User: The target is a helix-turn-helix transcriptional regulator from Streptomyces: MPRFRTLHPRSESDRLGTDTRSFWPLVCRVPTRRTPRPDWVLARRVALGHRLAQLRQAAELSQEELGNLAGLERRTIQRFEAGARDPRYSDLLLLAHALRVHVTDLLL

The starting antibody Fv, with heavy (HC) and light (LC) chains each numbered sequentially, is: VH: EVQLVQSGAEVKKPGASVKVSCKASGYTFTDGYMHWVRQAPGQGLEWIGGILPWTRYSIYRRKFQGRVTMTADTSTSTVYMELSSLRSEDTAVYYCARDFYRGFDYWGQGTLVTVSS VL: DVQVTQSPSSLSASVGDRVTITCRSSQSNDDPDVIDKFSWYLHKPGKAPQLLIYENSNRFSGVPDRFSGSGSGTDFTLTISSLQPEDFATYYCMQGQNKSDTFGQGTKVEIK

In silico complex, binder last:
Amino acid sequence: MPRFRTLHPRSESDRLGTDTRSFWPLVCRVPTRRTPRPDWVLARRVALGHRLAQLRQAAELSQEELGNLAGLERRTIQRFEAGARDPRYSDLLLLAHALRVHVTDLLL
Amino acid sequence: EVQLVQSGAEVKKPGASVKVSCKASGYTFTDGYMHWVRQAPGQGLEWIGGILPWTRYSIYRRKFQGRVTMTADTSTSTVYMELSSLRSEDTAVYYCARDFYRGFDYWGQGTLVTVSS
Amino acid sequence: DVQVTQSPSSLSASVGDRVTITCRSSQSNDDPDVIDKFSWYLHKPGKAPQLLIYENSNRFSGVPDRFSGSGSGTDFTLTISSLQPEDFATYYCMQGQNKSDTFGQGTKVEIK
């Protein structure tokens, strides 16, 4: 019973039958690909990024300073603000903590 | 149950440095900012800066940038503030204060620093 | 830097009086989704300051309900609805932003 059970079977891609995988689970699992995010979810990720930038600017912090406060690299902040990467919930907690706001202020 | 206990009074000469400690207890030390605030004689409260002990990163008011350093020691739950190149205008009571998203809710007892020639 | 102007600088009042203290900030957050971080403190000689109000209008735990905060934009108010003998102190507002945490200059409240 695979975790990626959809009504529409994937048209690719891997490869060997599941029956021959007893060796593979001991060494490496076959990587899973996620279902592409729907456009409305990607739009919310972009909106979250803009909200993060807005709160950071209100706090008068650079991306580097916010990253240093939150324990995240500047590049990670940049990617979150651009909507190029999904923040984990733990990332949102650290960012809210550093910004001295409630985590709900990051959400729309 | 939250307590912030500061080091004792200091007397310094102009040009020296002072390092004040603030030991926290009764909460998880890394969960919020620790700020430093001072009050000179006959004056109001003045914010100096704050540190987030989780990352040990500090933000300072521009006036103090270059003269103040804040550090945190998570093993002793202690924040330090060091102010260098002391002037007579730096004579004040120095407070540490905790910030848990709800203003500065708990304060240390204060440390008098006197700068006199 | 943000400037916070507190008025009056001092006042005298009797027990039972309604007292109002105001703060005005030189900067306002124009975004309606960003909550201002305005707070109020009570300070008595020889004691550490005490938090009264945070996030403009929330009473801190254990603060009597005669203390209330209000305001938005650039203008913020602390009200003591019925002054008590223990309320004589100096009151400070503070606008909290990371690099711009700024106290008002204080209001000394004296009991007649």

All structures and binding effects here are computed predictions rather than measurements.

What does HC Tyr57→Ser/HC Asp99→Glu do?

Advisor: It is predicted to leave binding about the same, so the parent sequence stays. In CDR-H2, serine keeps the tyrosine's contacts with target Asn68 and Leu69 and hydrogen-bonds to the Asn68 backbone, but no longer reaches target Glu65. In CDR-H3, glutamate preserves the negative charge and the salt bridge to target Arg100.

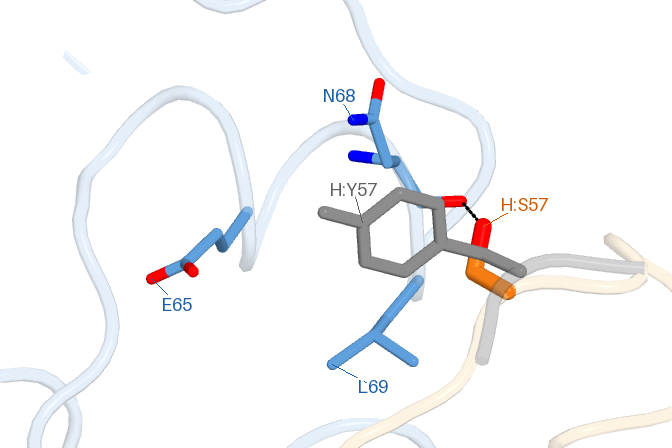
HC Tyr57→Ser, with the old side chain gray, the new one orange, and target Glu65, Asn68 and Leu69 blue. Throughout, dashed lines are the polar contacts of just the one model drawn; the discussion ignores those that don't recur across predictions.

User: What about LC Val34→Ala/LC Asn98→Leu?

Advisor: The pair is expected to neither help nor hurt, and is not kept. In CDR-L1, the shorter alanine loses contact with target Leu55. In CDR-L3, leucine gives up asparagine's hydrogen bond to the target Ala98 backbone and rests against target Ala59, Leu61 and Arg100. Gains and losses may cancel.

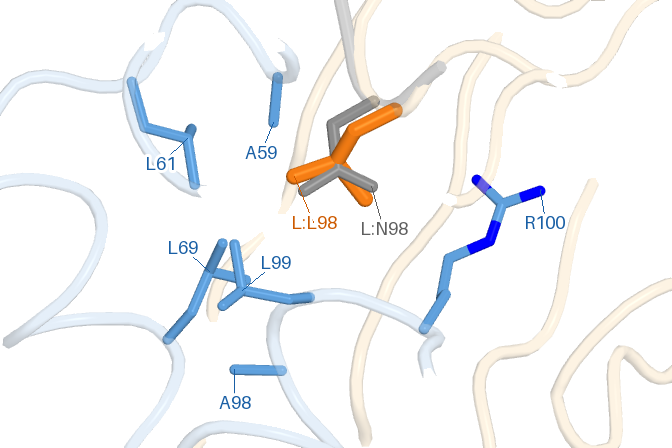
LC Asn98→Leu, with target residues including Ala59, Leu61, Ala98 and Arg100.

User: And HC Trp54→Val/HC Tyr101→Asn?

Advisor: This mutant is far less likely to bind, by the model. In the parent sequence, HC Tyr101 of CDR-H3 hydrogen-bonds to target His97 and lies against it and Arg100, while HC Trp54 of CDR-H2 grazes target Ala70 and Leu94. Losing aromatic surface is a plausible cause, but the mutant cannot be placed reliably, and neither mutation is isolated.

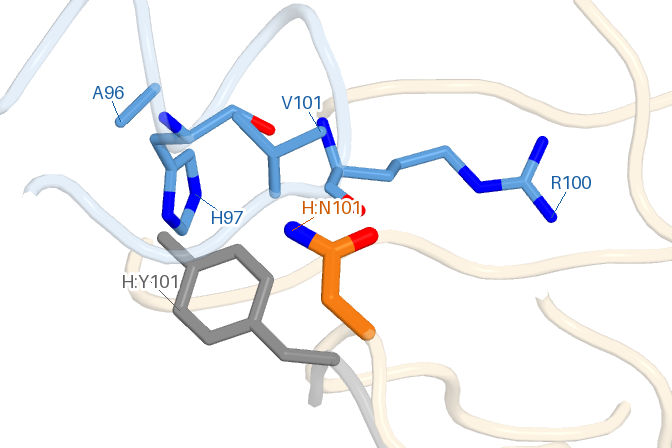
HC Tyr101→Asn, overlaid on the parent's pose near target His97 and Arg100.

User: How does HC His35→Glu/HC Tyr57→Asn/LC Asn98→Tyr fare?

Advisor: It is predicted to diminish binding greatly. It replaces a CDR-H1 histidine at the edge of target Arg100, the ring covering target Glu65, Asn68 and Leu69, and the amide bonded to the target Ala98 backbone. Without a dependable structure, the cause remains open.

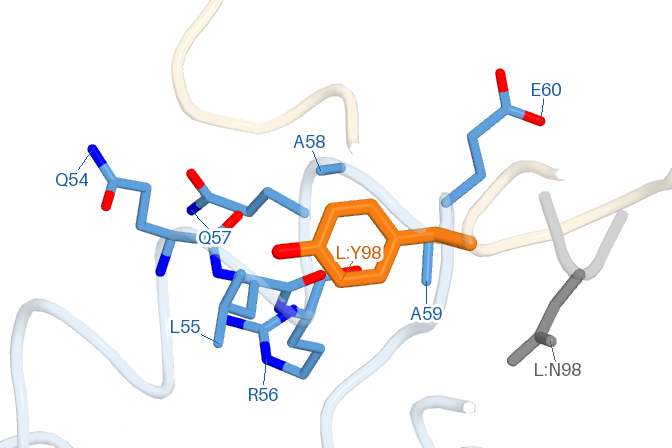
LC Asn98→Tyr, overlaid on the parent's pose beside target Gln54 through Glu60.

User: What happens with LC Asp31→Ser/LC Lys99→Val?

Advisor: These mutations are expected to hurt. LC Asp31 in CDR-L1 hydrogen-bonds to target Gln54, and LC Lys99 in CDR-L3 lies along target Glu60 and forms a salt bridge with Glu65. Valine cannot complement that acidic patch, which may contribute, though the new contacts are uncertain.

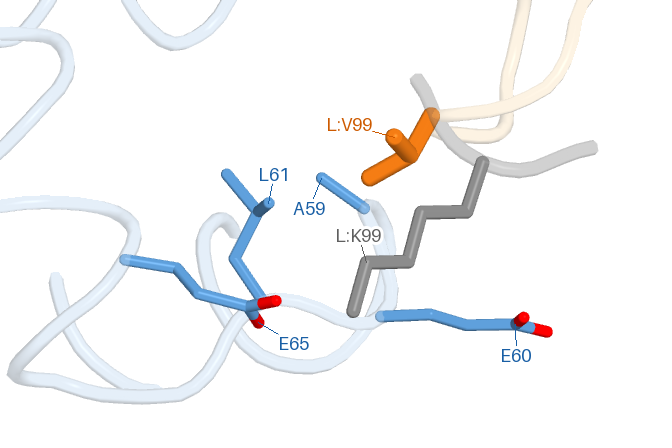
LC Lys99→Val, with target Ala59, Glu60, Leu61 and Glu65.

User: And LC Asn98→Asp alone?

Advisor: Predicted binding diminishes sharply, and no trustworthy pose emerges. Asparagine can donate a hydrogen bond to the target Ala98 backbone. Aspartate is nearly the same size but cannot, and it would probably leave a negative charge in nonpolar surroundings near target Ala59.

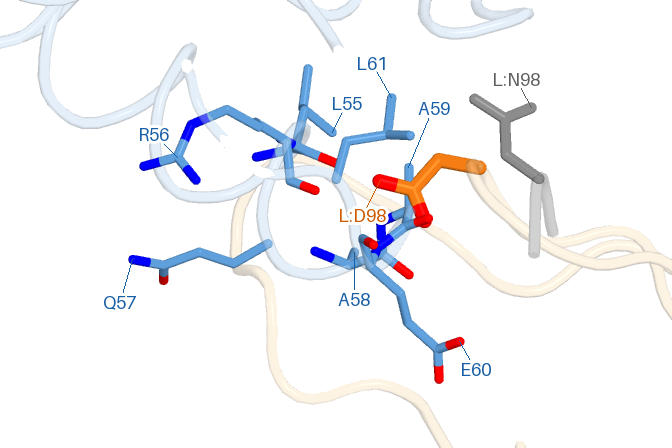
LC Asn98→Asp, overlaid on the parent's pose beside target Leu55 through Leu61.

User: What about HC Tyr57→Ile/LC Asp33→Tyr?

Advisor: By the model, this mutant is much less likely to bind. It removes the ring lying over target Asn68 and Leu69 and adds bulk in CDR-L1, where the LC Asp33 backbone hydrogen-bonds to target Arg51. Either could be responsible, and the mutant's placement is unresolved.

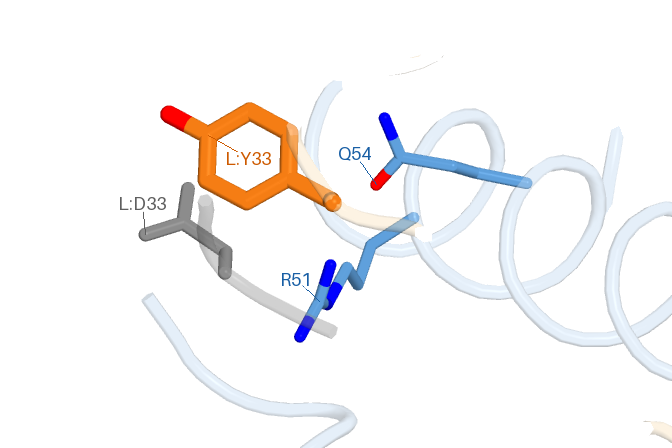
LC Asp33→Tyr, overlaid on the parent's pose near target Arg51 and Gln54.

User: How about HC Thr30→Ala/HC Tyr33→Phe/LC Asn29→Leu?

Advisor: Expected binding holds steady, so the parent sequence remains. In CDR-H1, phenylalanine loses the hydrogen bond to the target Ala98 backbone but still sits against target Leu69, Ala98 and Arg100, suggesting that the ring matters more than the hydroxyl. HC Ala30 and LC Leu29 lose only glancing contacts, with target His97 and Ala58 respectively.

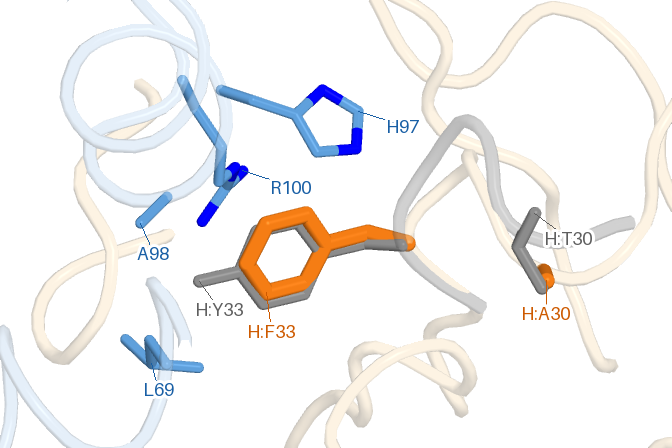
HC Tyr33→Phe/HC Thr30→Ala, with target Leu69, His97, Ala98 and Arg100.

User: What does HC Phe104→Tyr/LC Asp33→Tyr do?

Advisor: It is expected to hurt badly and yields no reliable complex. HC Phe104 in CDR-H3 only brushes target Arg100. Both mutants carrying LC Tyr33 fare poorly, hinting that a large ring fits badly near target Arg51, although each carries another mutation.

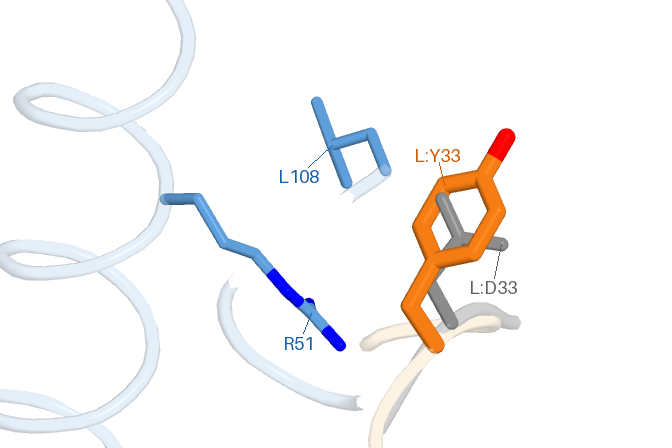
LC Asp33→Tyr, with target Arg51 and Leu108.

User: And HC Tyr57→Met alone?

Advisor: It is predicted to diminish binding severely. Flexible methionine may substitute poorly for a flat ring on the target helix bearing Glu65, Asn68 and Leu69, though its own contacts are unclear. A ring is not strictly required, since serine is tolerated alongside HC Asp99→Glu, perhaps through its added hydrogen bond.

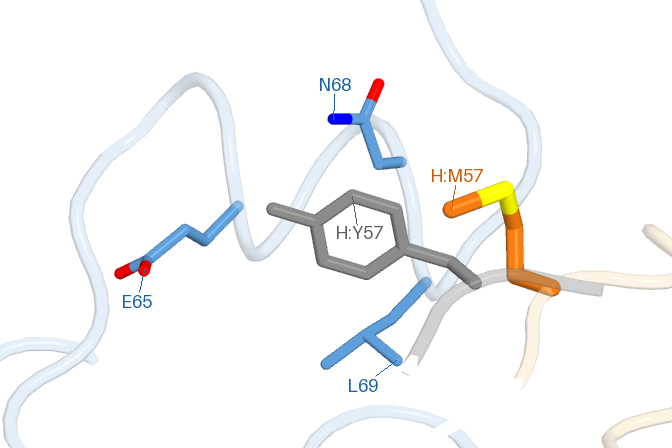
HC Tyr57→Met, with target Glu65, Asn68 and Leu69.

User: And LC Asp33→Ser alone?

Advisor: It is predicted to boost binding, and this mutant becomes the parent sequence. The backbone hydrogen bond to target Arg51 gives way to faint contacts with target Arg51, Gln54 and Leu55. Elsewhere, LC Ile35 meets target Asp105 and LC Glu55 settles against target His102, although LC Asp1 approaches the like-charged target Glu60. A small, neutral residue may let CDR-L1 seat better.

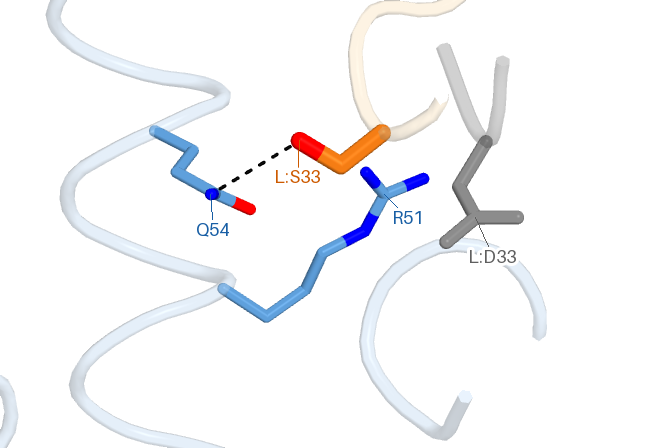
LC Asp33→Ser, with target Arg51 and Gln54.

User: What about HC Gly32→His/LC Asn98→Val?

Advisor: The pair is expected to help, and both mutations carry forward. Valine loses the bond to the target Ala98 backbone but nestles among target Ala59, Leu61 and now Leu99, while its own backbone bonds to target Arg100. HC His32 in CDR-H1, like the glycine, only skims target His97. CDR-H3 gains contacts as CDR-H2 sheds some. A better hydrophobic match is plausible, but valine's contribution is not isolated.

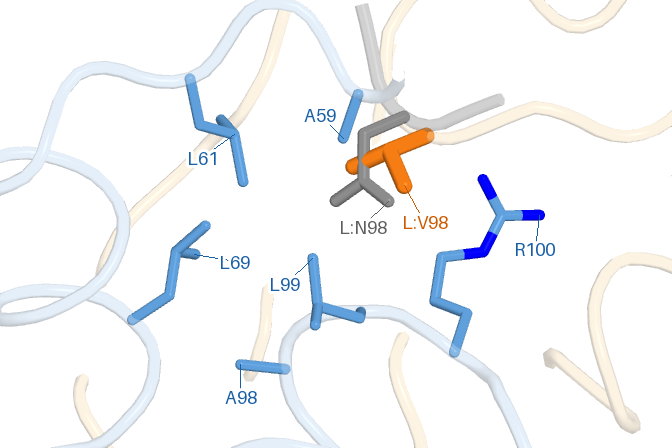
LC Asn98→Val, with target residues including Ala59, Leu61, Leu99 and Arg100.

User: How does HC Ser58→Ala/LC Gln97→Arg fare?

Advisor: This mutant is more likely to bind, by the model, and becomes the parent sequence. In CDR-L3, arginine keeps the main-chain bond to target Arg100 and adds a hydrogen bond to the target Ala58 backbone. HC position 58 makes no lasting contact either way. HC Arg102 gains a bond to the target Arg100 backbone, while LC Lys37 loses its salt bridge to target Asp105. The new bonds may outweigh the losses.

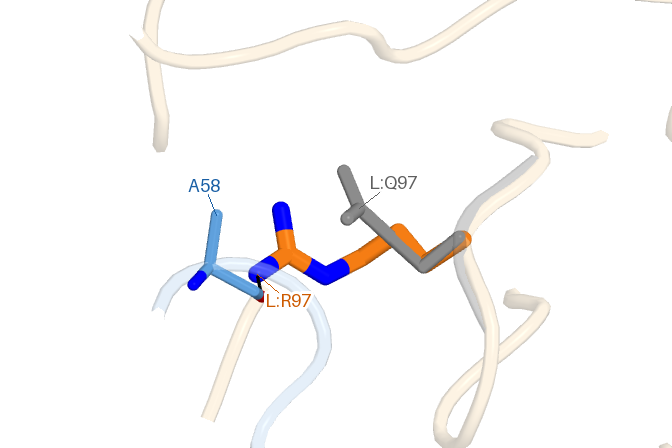
LC Gln97→Arg, with target Ala58.

User: What happens with HC Arg102→Gln?

Advisor: Predicted binding is essentially unchanged, so arginine stays. At this CDR-H3 position, glutamine still lies against target Arg100 and bonds to its backbone, but loses the bond to the target Leu99 backbone. The positive charge seems dispensable, though a new salt bridge between LC Arg97 and target Glu60 may compensate.

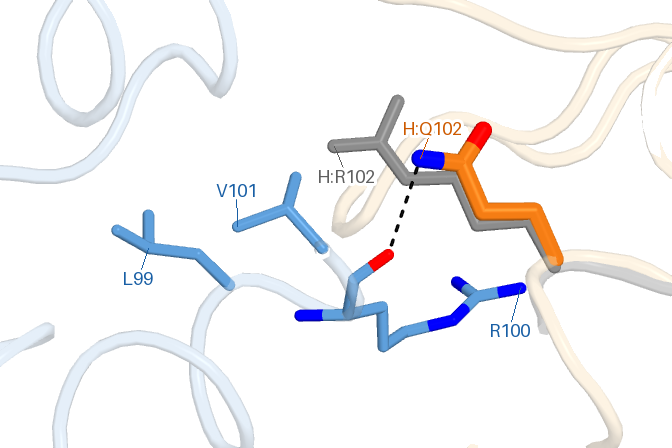
HC Arg102→Gln, with target Leu99, Arg100 and Val101.

User: And HC His32→Phe?

Advisor: It is expected to make little difference, and histidine is retained. Either ring only grazes target His97, so this side chain appears to contribute little directly.

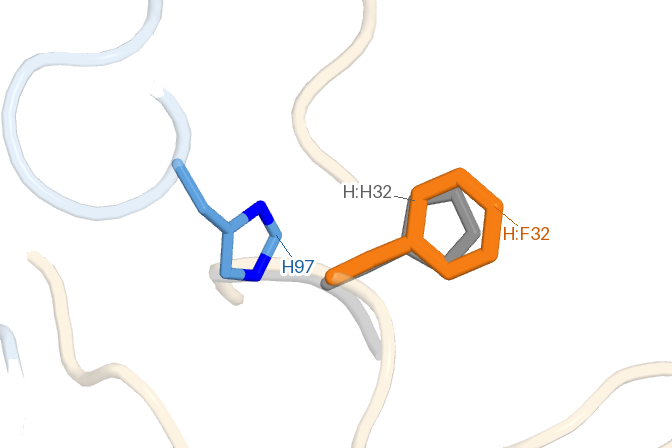
HC His32→Phe, with target His97.

User: What about HC Asp99→Gly/LC Asp36→Ile/LC Arg97→Gly?

Advisor: Together they are predicted to boost binding, and all are kept. HC Gly99 forfeits the salt bridge to target Arg100. LC Gly97 loses the bond to target Ala58 but keeps its main-chain bond to Arg100, and LC position 36 in CDR-L1 has no stable contact before or after. The backbones of HC Tyr101 and HC Gly103 now bond to target Arg100, while that of LC Val98 lets go. The glycines may allow the loops to refit around this arginine, but the contacts do not establish which mutation helps.

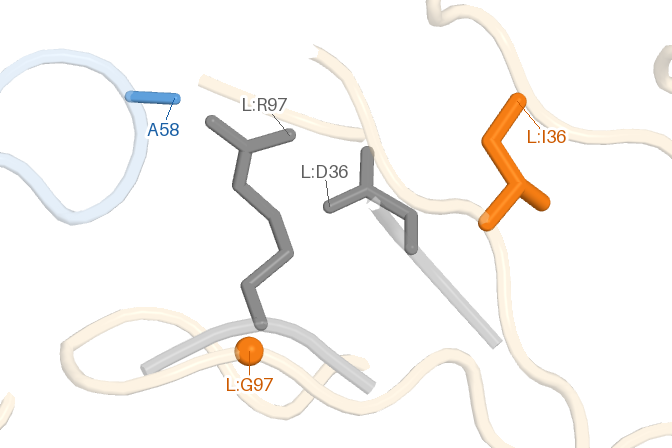
LC Arg97→Gly/LC Asp36→Ile, with target Ala58.

User: Which sequence ranks best overall, and what does this target want?

Advisor: That last mutant ranks best and is far more likely to bind than the start, by the model: VH: EVQLVQSGAEVKKPGASVKVSCKASGYTFTDHYMHWVRQAPGQGLEWIGGILPWTRYAIYRRKFQGRVTMTADTSTSTVYMELSSLRSEDTAVYYCARGFYRGFDYWGQGTLVTVSS VL: DVQVTQSPSSLSASVGDRVTITCRSSQSNDDPSVIIKFSWYLHKPGKAPQLLIYENSNRFSGVPDRFSGSGSGTDFTLTISSLQPEDFATYYCMQGGVKSDTFGQGTKVEIK

It differs from the start by HC Gly32→His/HC Ser58→Ala/HC Asp99→Gly and LC Asp33→Ser/LC Asp36→Ile/LC Gln97→Gly/LC Asn98→Val, and its interface is predicted with confidence.

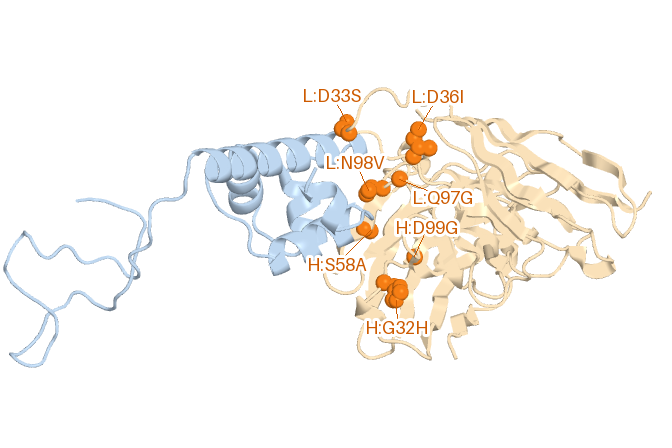
The final complex, with the target pale blue, the binder pale orange and side chains that differ from the start as orange spheres.

The predictions favor surrounding target Arg100 with a salt bridge from LC Asp101, an aromatic ring at HC position 33, and backbone hydrogen bonds from HC Tyr101, HC Gly103 and LC Gly97. A hydrogen-bond donor at HC position 102, arginine or glutamine, engages the target backbone there.

Around target Leu69, they favor the nonpolar surfaces of HC Leu52, HC Tyr57 and HC Ile59, with HC Thr55 bonding to the target backbone. In the light chain, they favor a compact hydrophobic residue at position 98 against target Ala59, Leu61 and Leu99, lysine at 99 facing target Glu60 and Glu65, and small, neutral serine at 33.

The clearest things to avoid are LC Asp98 and HC Met57, each predicted to hurt greatly on its own. Tyrosine at LC position 33 or 98 and the loss of HC Trp54, HC Tyr101 or LC Lys99 also warrant caution, though that evidence comes only from combined mutations.